The starting design is a 67-residue, four-helix minibinder that has no reliably predicted way of sitting on its target, a bacterial M23 family metallopeptidase. All structures and binding outcomes here come from computation, not from measurement.

Target sequence: QLHTGQDIANSCGSPIYAAHAGTVIYAGWYSDLGNYIQIREDDGTVTGYGHIIDGGILVSIGQHVGPGQNIAKIGSTGGSTGCHLHFQVWVNGSLTDPVPFMRDRGVTLGS

Starting binder: SRTFLERAAENPDYGQAYIYATMIATYLEQGRDDEAERVFRRYVEILERAGNEELLREFRREYERMR

Folding the sequences together gives this model.
Amino acid sequence: QLHTGQDIANSCGSPIYAAHAGTVIYAGWYSDLGNYIQIREDDGTVTGYGHIIDGGILVSIGQHVGPGQNIAKIGSTGGSTGCHLHFQVWVNGSLTDPVPFMRDRGVTLGS
Amino acid sequence: SRTFLERAAENPDYGQAYIYATMIATYLEQGRDDEAERVFRRYVEILERAGNEELLREFRREYERMR
């Protein structure tokens, strides 16, 4: 539960867009996450975006971003074995595991 | 049929849709229904501006299923 994140496969170099408006509170290398961004919204929700390609962080700490803004490019840095985005959500300072919730509601997003 | 997550490998629009769905699901699990709806409406606006009517219809259906 505390280590939730979701891997979203796509081609290296593909754009990563912010999930919500907010302020960039982390931008740089972070252990197994490689090149990594965190964005915090006023309600305290934080999103994380890992494994970004070298040179692919397009934003800086302190920068305000809007939802859907291009913030990075997919890579395979850190503890990754293939190009994908590692996506994380924190609510009220705790990493949240949405997987059981999504499974229980049958969220598959598509036909 | 294939999920948005599976389709993301071929088209990043579906990867982005999955990210928004994950945000919504997280808020709903925490009982923060108003925040979930705000995220949904933000993404609807993005899809409308992009003219992506098919994904918009698919995403609306999934939101109703999550609720």

Every swap is made in the binder. Each mutant is built from and compared with the parent sequence, meaning the best design so far.

Q: What happens with Tyr20→Phe and Thr26→Ile, both in helix 2?

A: Predicted binding is greatly improved. The binder now takes up a definite position, with Phe20 against target Ala19 and Gly68, and Ile26 against target Val89, Val91 and Phe101. Both swaps remove a hydroxyl, which plausibly suits these nonpolar patches, though their contributions cannot be separated. This mutant becomes the parent sequence.

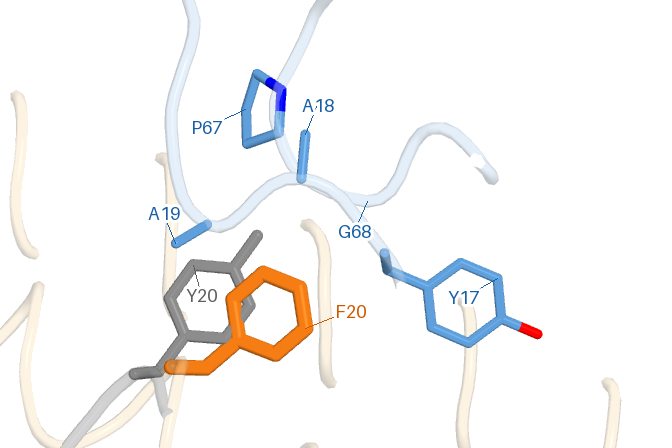
Tyr20→Phe, with the old side chain in gray, the new one in orange, and target Tyr17, Ala18, Ala19, Pro67 and Gly68 in blue. Throughout, dashed lines are the polar contacts of just the one model drawn; the description keeps to bonds found in a majority of the models.

Q: How does the binder fare with Phe20→Arg in helix 2 and Arg32→Glu in the following loop?

A: The pair is predicted to destabilize the complex severely, leaving no dependable pose. In the parent sequence, Phe20 lies on an uncharged patch and Arg32 forms salt bridges with target Glu41 and Asp43. Burying a charge at position 20 and bringing an acid toward two target acids could each be costly.

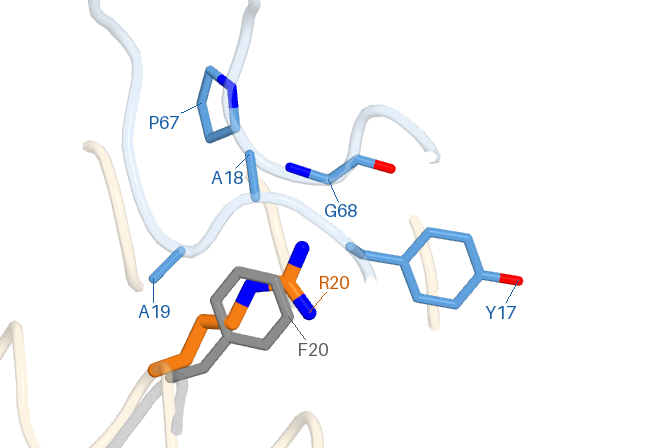
Phe20→Arg beside target Tyr17, Ala19 and Gly68.

Q: What does Phe20→Glu do on its own?

A: It brings a large predicted loss. The ring that covers target Ala19 and Gly68 is gone, and the binder can no longer be placed with confidence. A carboxylate here would probably have to shed water without finding a positive partner.

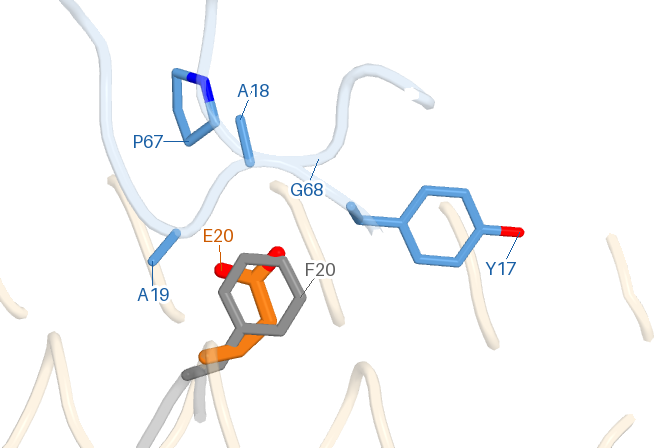
Phe20→Glu, overlaid on the parent sequence's pose, near target Ala19 and Gly68.

Q: One turn along helix 2, what follows from Met23→Gln?

A: Predicted binding is sharply reduced. Met23 rests against target Ala19 and His20, whereas the mutant finds no settled position. Glutamine is about as long as methionine, so its polar amide is the likely difficulty.

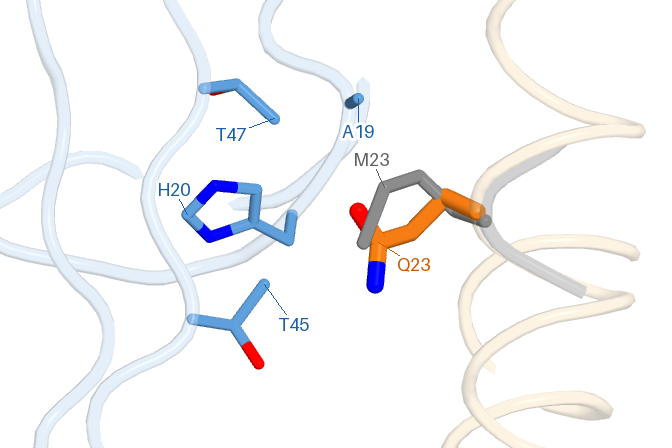
Met23→Gln with target Ala19, His20, Thr45 and Thr47.

Q: What about Met23→Asn in helix 2, Arg42→Phe in helix 3, and Glu62→Asn and Arg65→His in helix 4?

A: Together they are predicted to weaken binding greatly. In the parent sequence, Arg42 lies against target Pro67 and hydrogen-bonds to its backbone, Glu62 bonds to the backbone of target Thr108 and Leu109, and Arg65 bonds to target Thr108. The mutant has no trustworthy pose. Another amide at position 23 is a reasonable suspect, but any of the swaps may contribute.

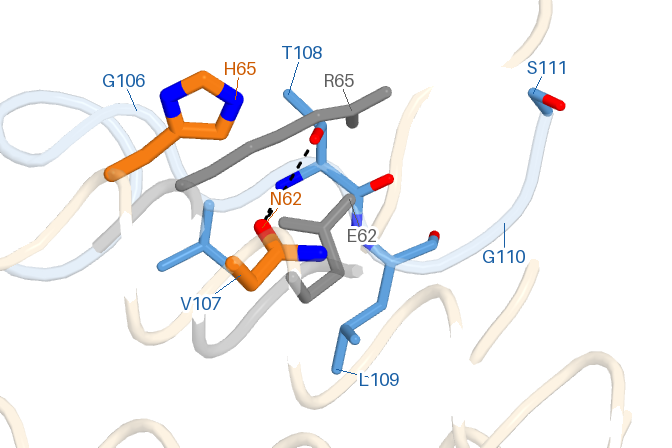
Glu62→Asn and Arg65→His along the target stretch from Gly106 to Ser111.

Q: What is the effect of Ser1→Ile at the N-terminus, Pro12→Val and Glu29→Gly in helix 2, and Arg61→Ser in helix 4?

A: The result is a predicted loss. Val12 still meets target Asn10, but Gly29 gives up the salt bridge to target Arg105, and positions 1 and 61 lose touch with target Ser111. Binder Phe4 also loses its backbone hydrogen bond to target Leu109. These losses seem to outweigh new packing on target Thr45 and Tyr17, and glycine may also loosen the helix.

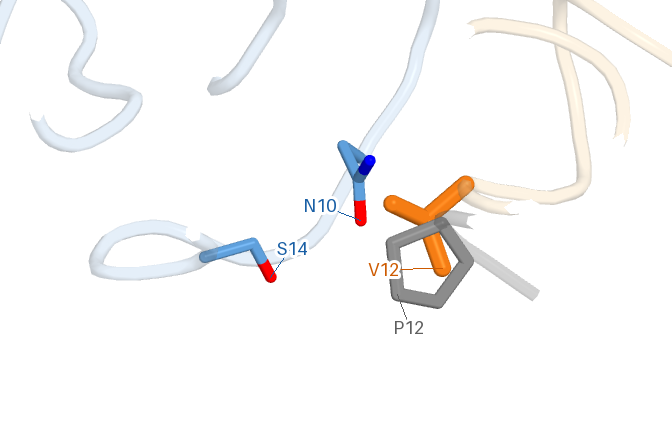
Pro12→Val near target Asn10 and Ser14.

Q: How do the adjacent helix 2 swaps Phe20→Tyr and Ala21→Leu turn out?

A: They are predicted to destabilize the complex. Tyr20 stays on target Ala19 and adds hydrogen bonds to the backbone of target Ala18 and Gly68. Where Ala21 fits against target Leu109, the larger Leu21 only grazes that residue and Met102. The new bonds may not repay the cost of burying a hydroxyl, or leucine may disturb the fit.

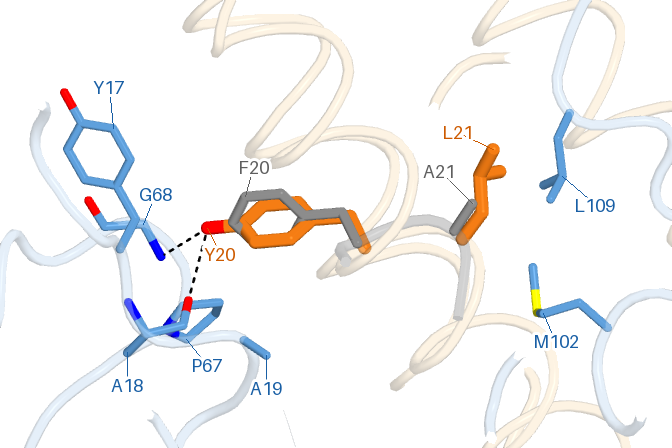
Phe20→Tyr and Ala21→Leu with target Ala18, Ala19, Gly68, Met102 and Leu109.

Q: What comes of Ile46→Gln in helix 3?

A: Predicted binding is reduced. Ile46 presses on target Gly68, while Gln46 merely brushes target Tyr17 and Gly68, and contacts elsewhere with target Thr108 and Gly110 slip. A branched hydrocarbon probably covers this patch better than a flexible amide.

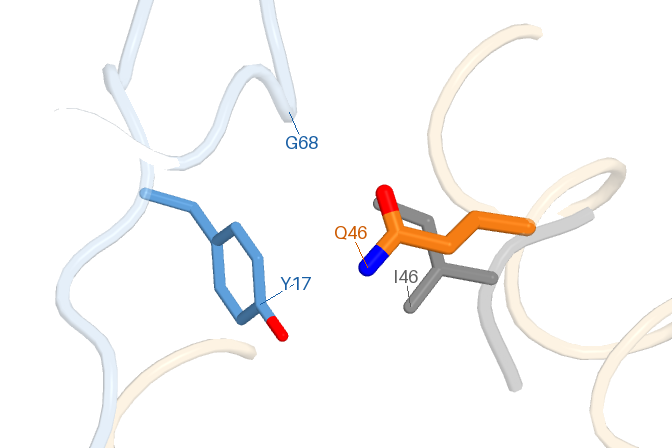
Ile46→Gln next to target Tyr17 and Gly68.

Q: And Arg65→Val, near the end of helix 4?

A: Predicted binding is essentially unchanged, and the parent sequence keeps arginine. Val65 makes only glancing contact with target Gly106, and the hydrogen bonds from binder Arg65 and Glu62 to target Thr108 disappear. Those bonds apparently add little, perhaps because water can replace them.

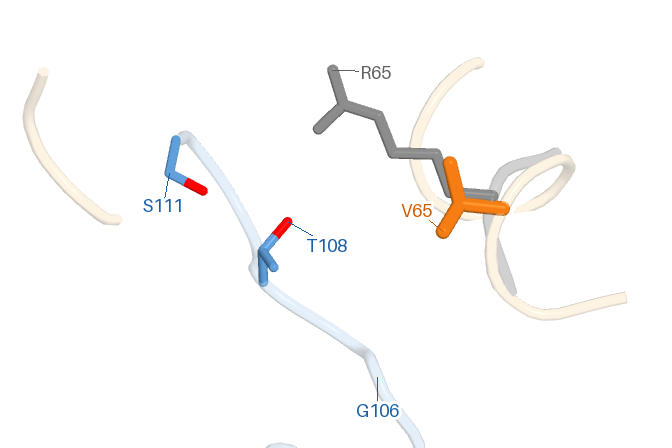
Arg65→Val with target Gly106, Thr108 and Ser111.

Q: What does Tyr18→Phe do in helix 2?

A: It is predicted to strengthen binding. Tyr18 contacts target Gln6, Ile8, Met102 and Leu109, while Phe18 keeps the last two and trades the others for Pro98 and Val99. Without its hydroxyl, the ring seems to settle more readily against this nonpolar face of the target helix. Binder Ala25 also reaches target Met102, and Phe18 is carried forward.

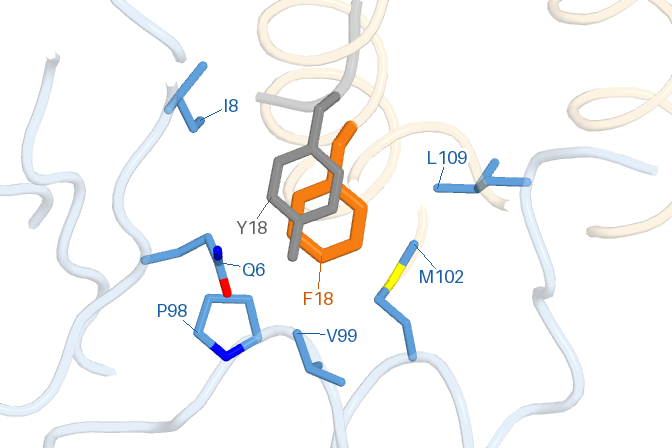
Tyr18→Phe among target Gln6, Ile8, Pro98, Val99, Met102 and Leu109.

Q: At the same position, how does Phe18→Met compare?

A: This swap is predicted to weaken binding. Met18 touches target Gln6 and Met102 but lets go of Pro98, Val99 and Leu109. Being hydrophobic appears insufficient here, as a thin, flexible chain offers less of a packing surface than a ring.

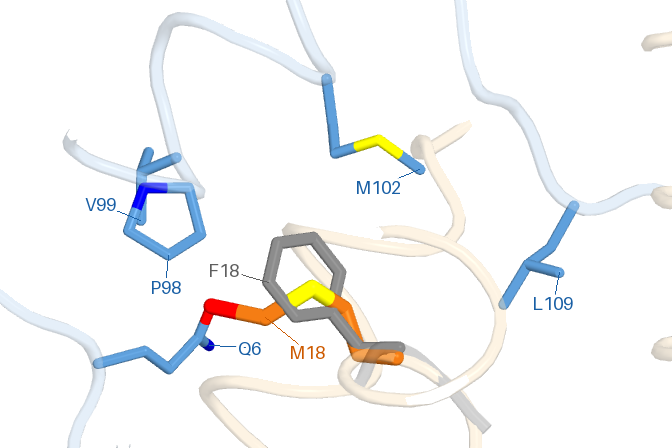
Phe18→Met with target Gln6, Pro98, Val99 and Met102.

Q: What happens with Arg32→Lys in the loop after helix 2?

A: Predicted binding stays about level, and the swap is not kept. Arg32 pairs with target Glu41 and Asp43, whereas Lys32 pairs with Asp43 alone. A positive charge near these acids may matter more than which side chain carries it.

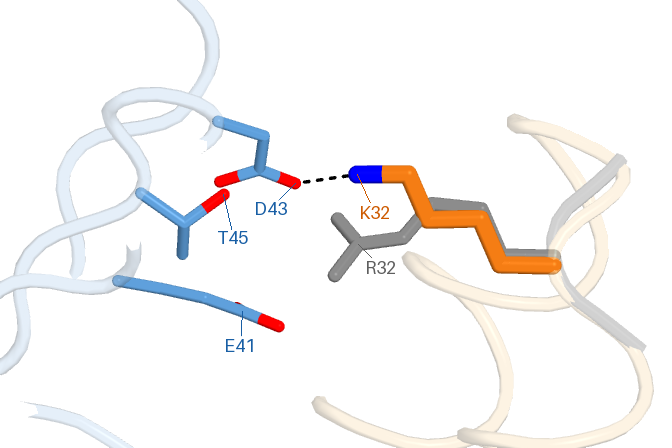
Arg32→Lys beside target Glu41, Asp43 and Thr45.

Q: Early in helix 2, what is the effect of Gln16→Asn?

A: It gives a predicted gain. Gln16 only skims target Pro15, Ile16 and Tyr17, but Asn16 hydrogen-bonds to the backbone of Pro15 and Tyr17 and leans on Tyr17. Being one methylene shorter likely lines the amide up with this target strand. Binder Ala8 and Ala9 also gain hydrogen bonds to target Asn10 and Ala9, respectively. Asn16 joins the parent sequence.

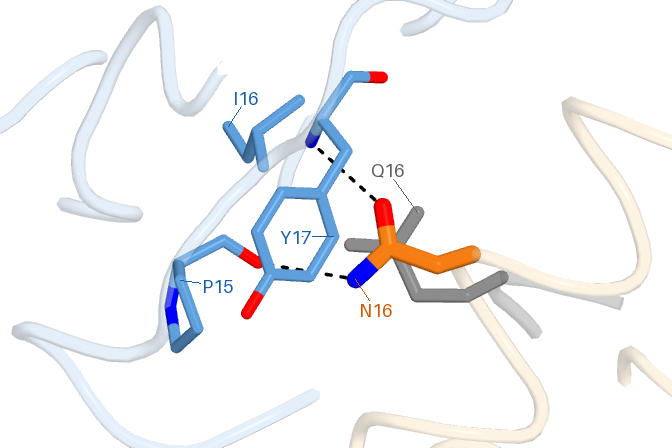
Gln16→Asn along target Pro15, Ile16 and Tyr17.

Q: What follows from Pro12→Gly at the start of helix 2?

A: Predicted binding is reduced. Proline's packing against target Asn10 and Ser14 gives way to a hydrogen bond from the glycine backbone to Asn10, and binder Leu5 leaves target Gln6 and Ile8 for Leu109. Losing proline's surface and rigidity may be what costs the binder in this setting.

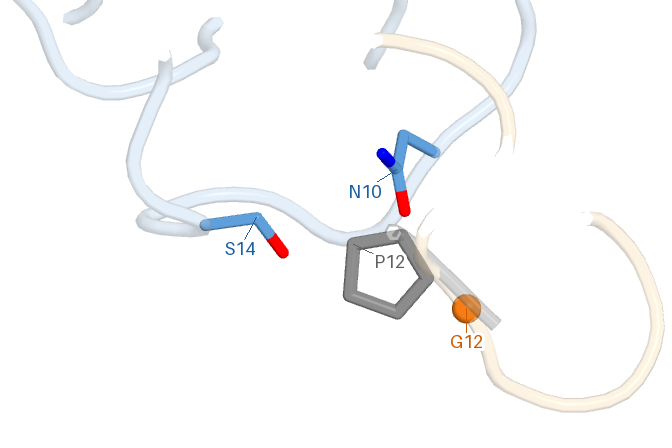
Pro12→Gly near target Asn10 and Ser14.

Q: How does the mutant with Ile19→Lys and Phe20→Leu in helix 2 fare?

A: It suffers a large predicted loss and has no reliable pose. In the parent sequence, Ile19 sits against target Ile8 and Phe87, and Phe20 spans target Tyr17, Ala18 and Ala19. Lysine would put a charge into a greasy site and leucine would remove a flat ring, so either could be responsible.

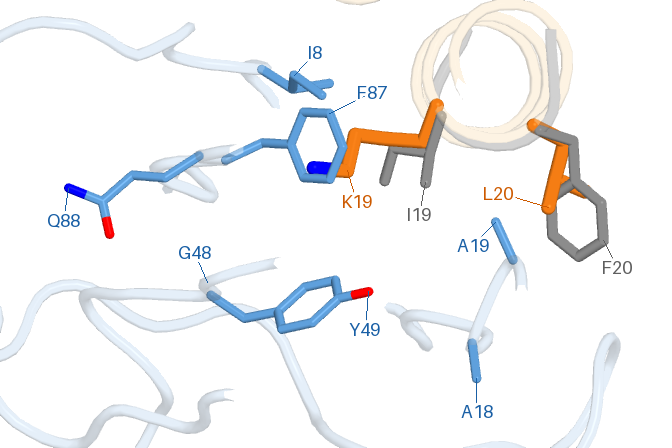
Ile19→Lys and Phe20→Leu, overlaid on the parent sequence's pose, with target Ile8, Ala18, Ala19, Tyr49 and Phe87.

Q: What results from Pro12→Gly and Ala21→Leu in helix 2, Ala50→Glu in helix 3, and Glu62→Lys in helix 4?

A: The combination is predicted to stabilize the complex, and all four swaps are carried forward. Position 12 trades packing on target Asn10 and Ser14 for faint contact with Ser11 and Ile74. Leu21, like alanine, hardly reaches target Met102, and Glu50 just meets target Tyr17. Lys62 bonds to the backbone of target Thr108, a residue Glu62 also engages. Elsewhere, binder Leu5 moves from target Gln6 and Ile8 to Val99 and forms a backbone hydrogen bond with target Leu109.

That shift may help, but the swapped residues' own contacts do not explain the gain. Gly12 and Leu21 both appear in earlier predicted losses, so their effects may depend on context or be outweighed here.

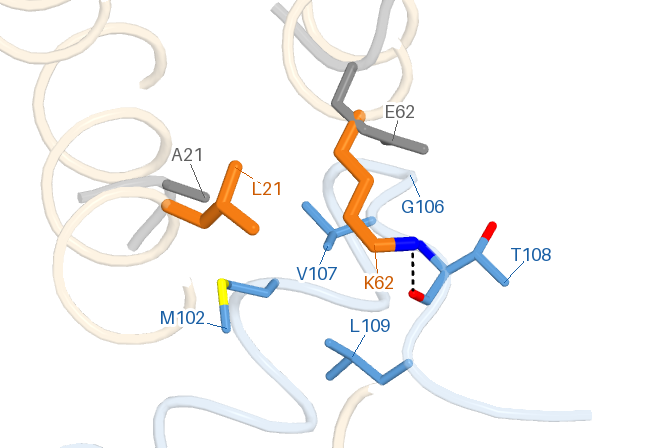
Glu62→Lys and Ala21→Leu with target Met102, Thr108 and Leu109.

Q: What about Arg2→Glu near the N-terminus with Ile26→Leu in helix 2?

A: Predicted binding is greatly reduced. Arg2 has no lasting target contact, while Glu2 lightly touches target Leu109 and Gly110. Leu26 keeps isoleucine's partners, target Val91 and Phe101. Binder Thr3, Leu5 and Thr22 come away from target Gly110, Val99 and Pro98, respectively, which suggests a shifted fit but does not fully account for so large an effect.

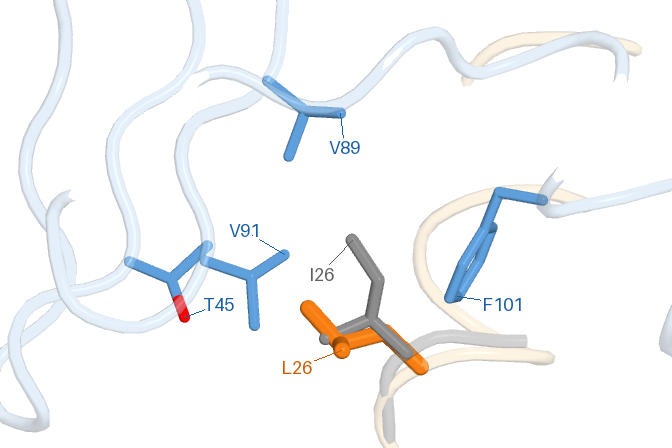
Ile26→Leu among target Thr45, Val89, Val91 and Phe101.

Q: What does Phe18→Arg do in helix 2?

A: It is predicted to weaken binding drastically. Arg18 abandons target Pro98, Val99 and Met102 and lies against Leu109 instead, while binder Leu5, Phe20 and Met23 also lose some packing. Alongside the tyrosine and methionine results, this suggests that the site prefers a wholly nonpolar ring.

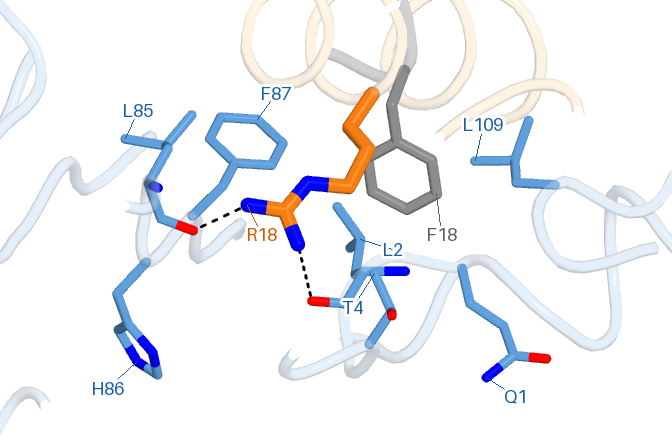
Phe18→Arg with target Leu85, His86, Phe87 and Leu109.

The best design overall carries Pro12→Gly, Gln16→Asn, Tyr18→Phe, Tyr20→Phe, Ala21→Leu, Thr26→Ile, Ala50→Glu and Glu62→Lys. Its predicted binding is greatly improved over the start, and its interface is modelled with confidence.

Final binder: SRTFLERAAENGDYGNAFIFLTMIAIYLEQGRDDEAERVFRRYVEILEREGNEELLREFRRKYERMR

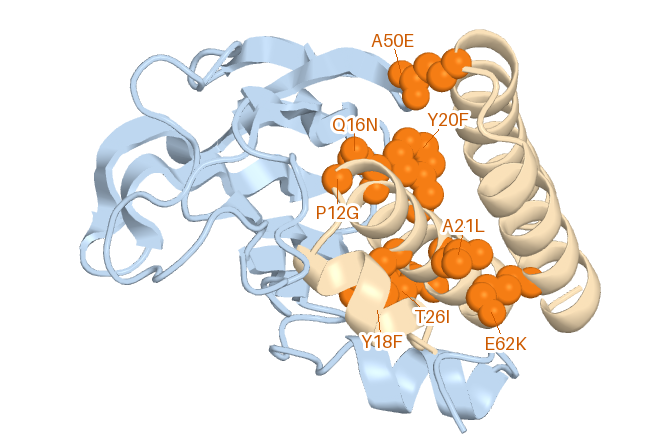
The final complex, with the target in pale blue, the binder in pale orange, and side chains that differ from the start as orange spheres.

Against this target, the predictions favor a binder whose helix 2 presents a broad nonpolar face. Phenylalanine is the preferred residue among those tried at position 18, on target Pro98, Val99 and Met102, and at position 20, on target Tyr17, Ala18 and Ala19. Methionine suits position 23, against target Ala19 and His20, and isoleucine at position 46 extends the face over target Tyr17 and Gly68. Binder Ile19, by target Phe87, and Ile26, by target Val91 and Phe101, also belong to this surface, though neither is tested alone.

Around that face, the predictions favor well-placed polar groups: a short amide at position 16 for the backbone of target Pro15 and Tyr17, arginine or lysine at 32 near target Glu41 and Asp43, and possibly an acid at 29 opposite target Arg105. Position 65 can do without its hydrogen bond. They argue against charges at positions 18 to 20, amides at 23 or 46, and assuming that an extra hydrogen bond will make up for lost nonpolar packing.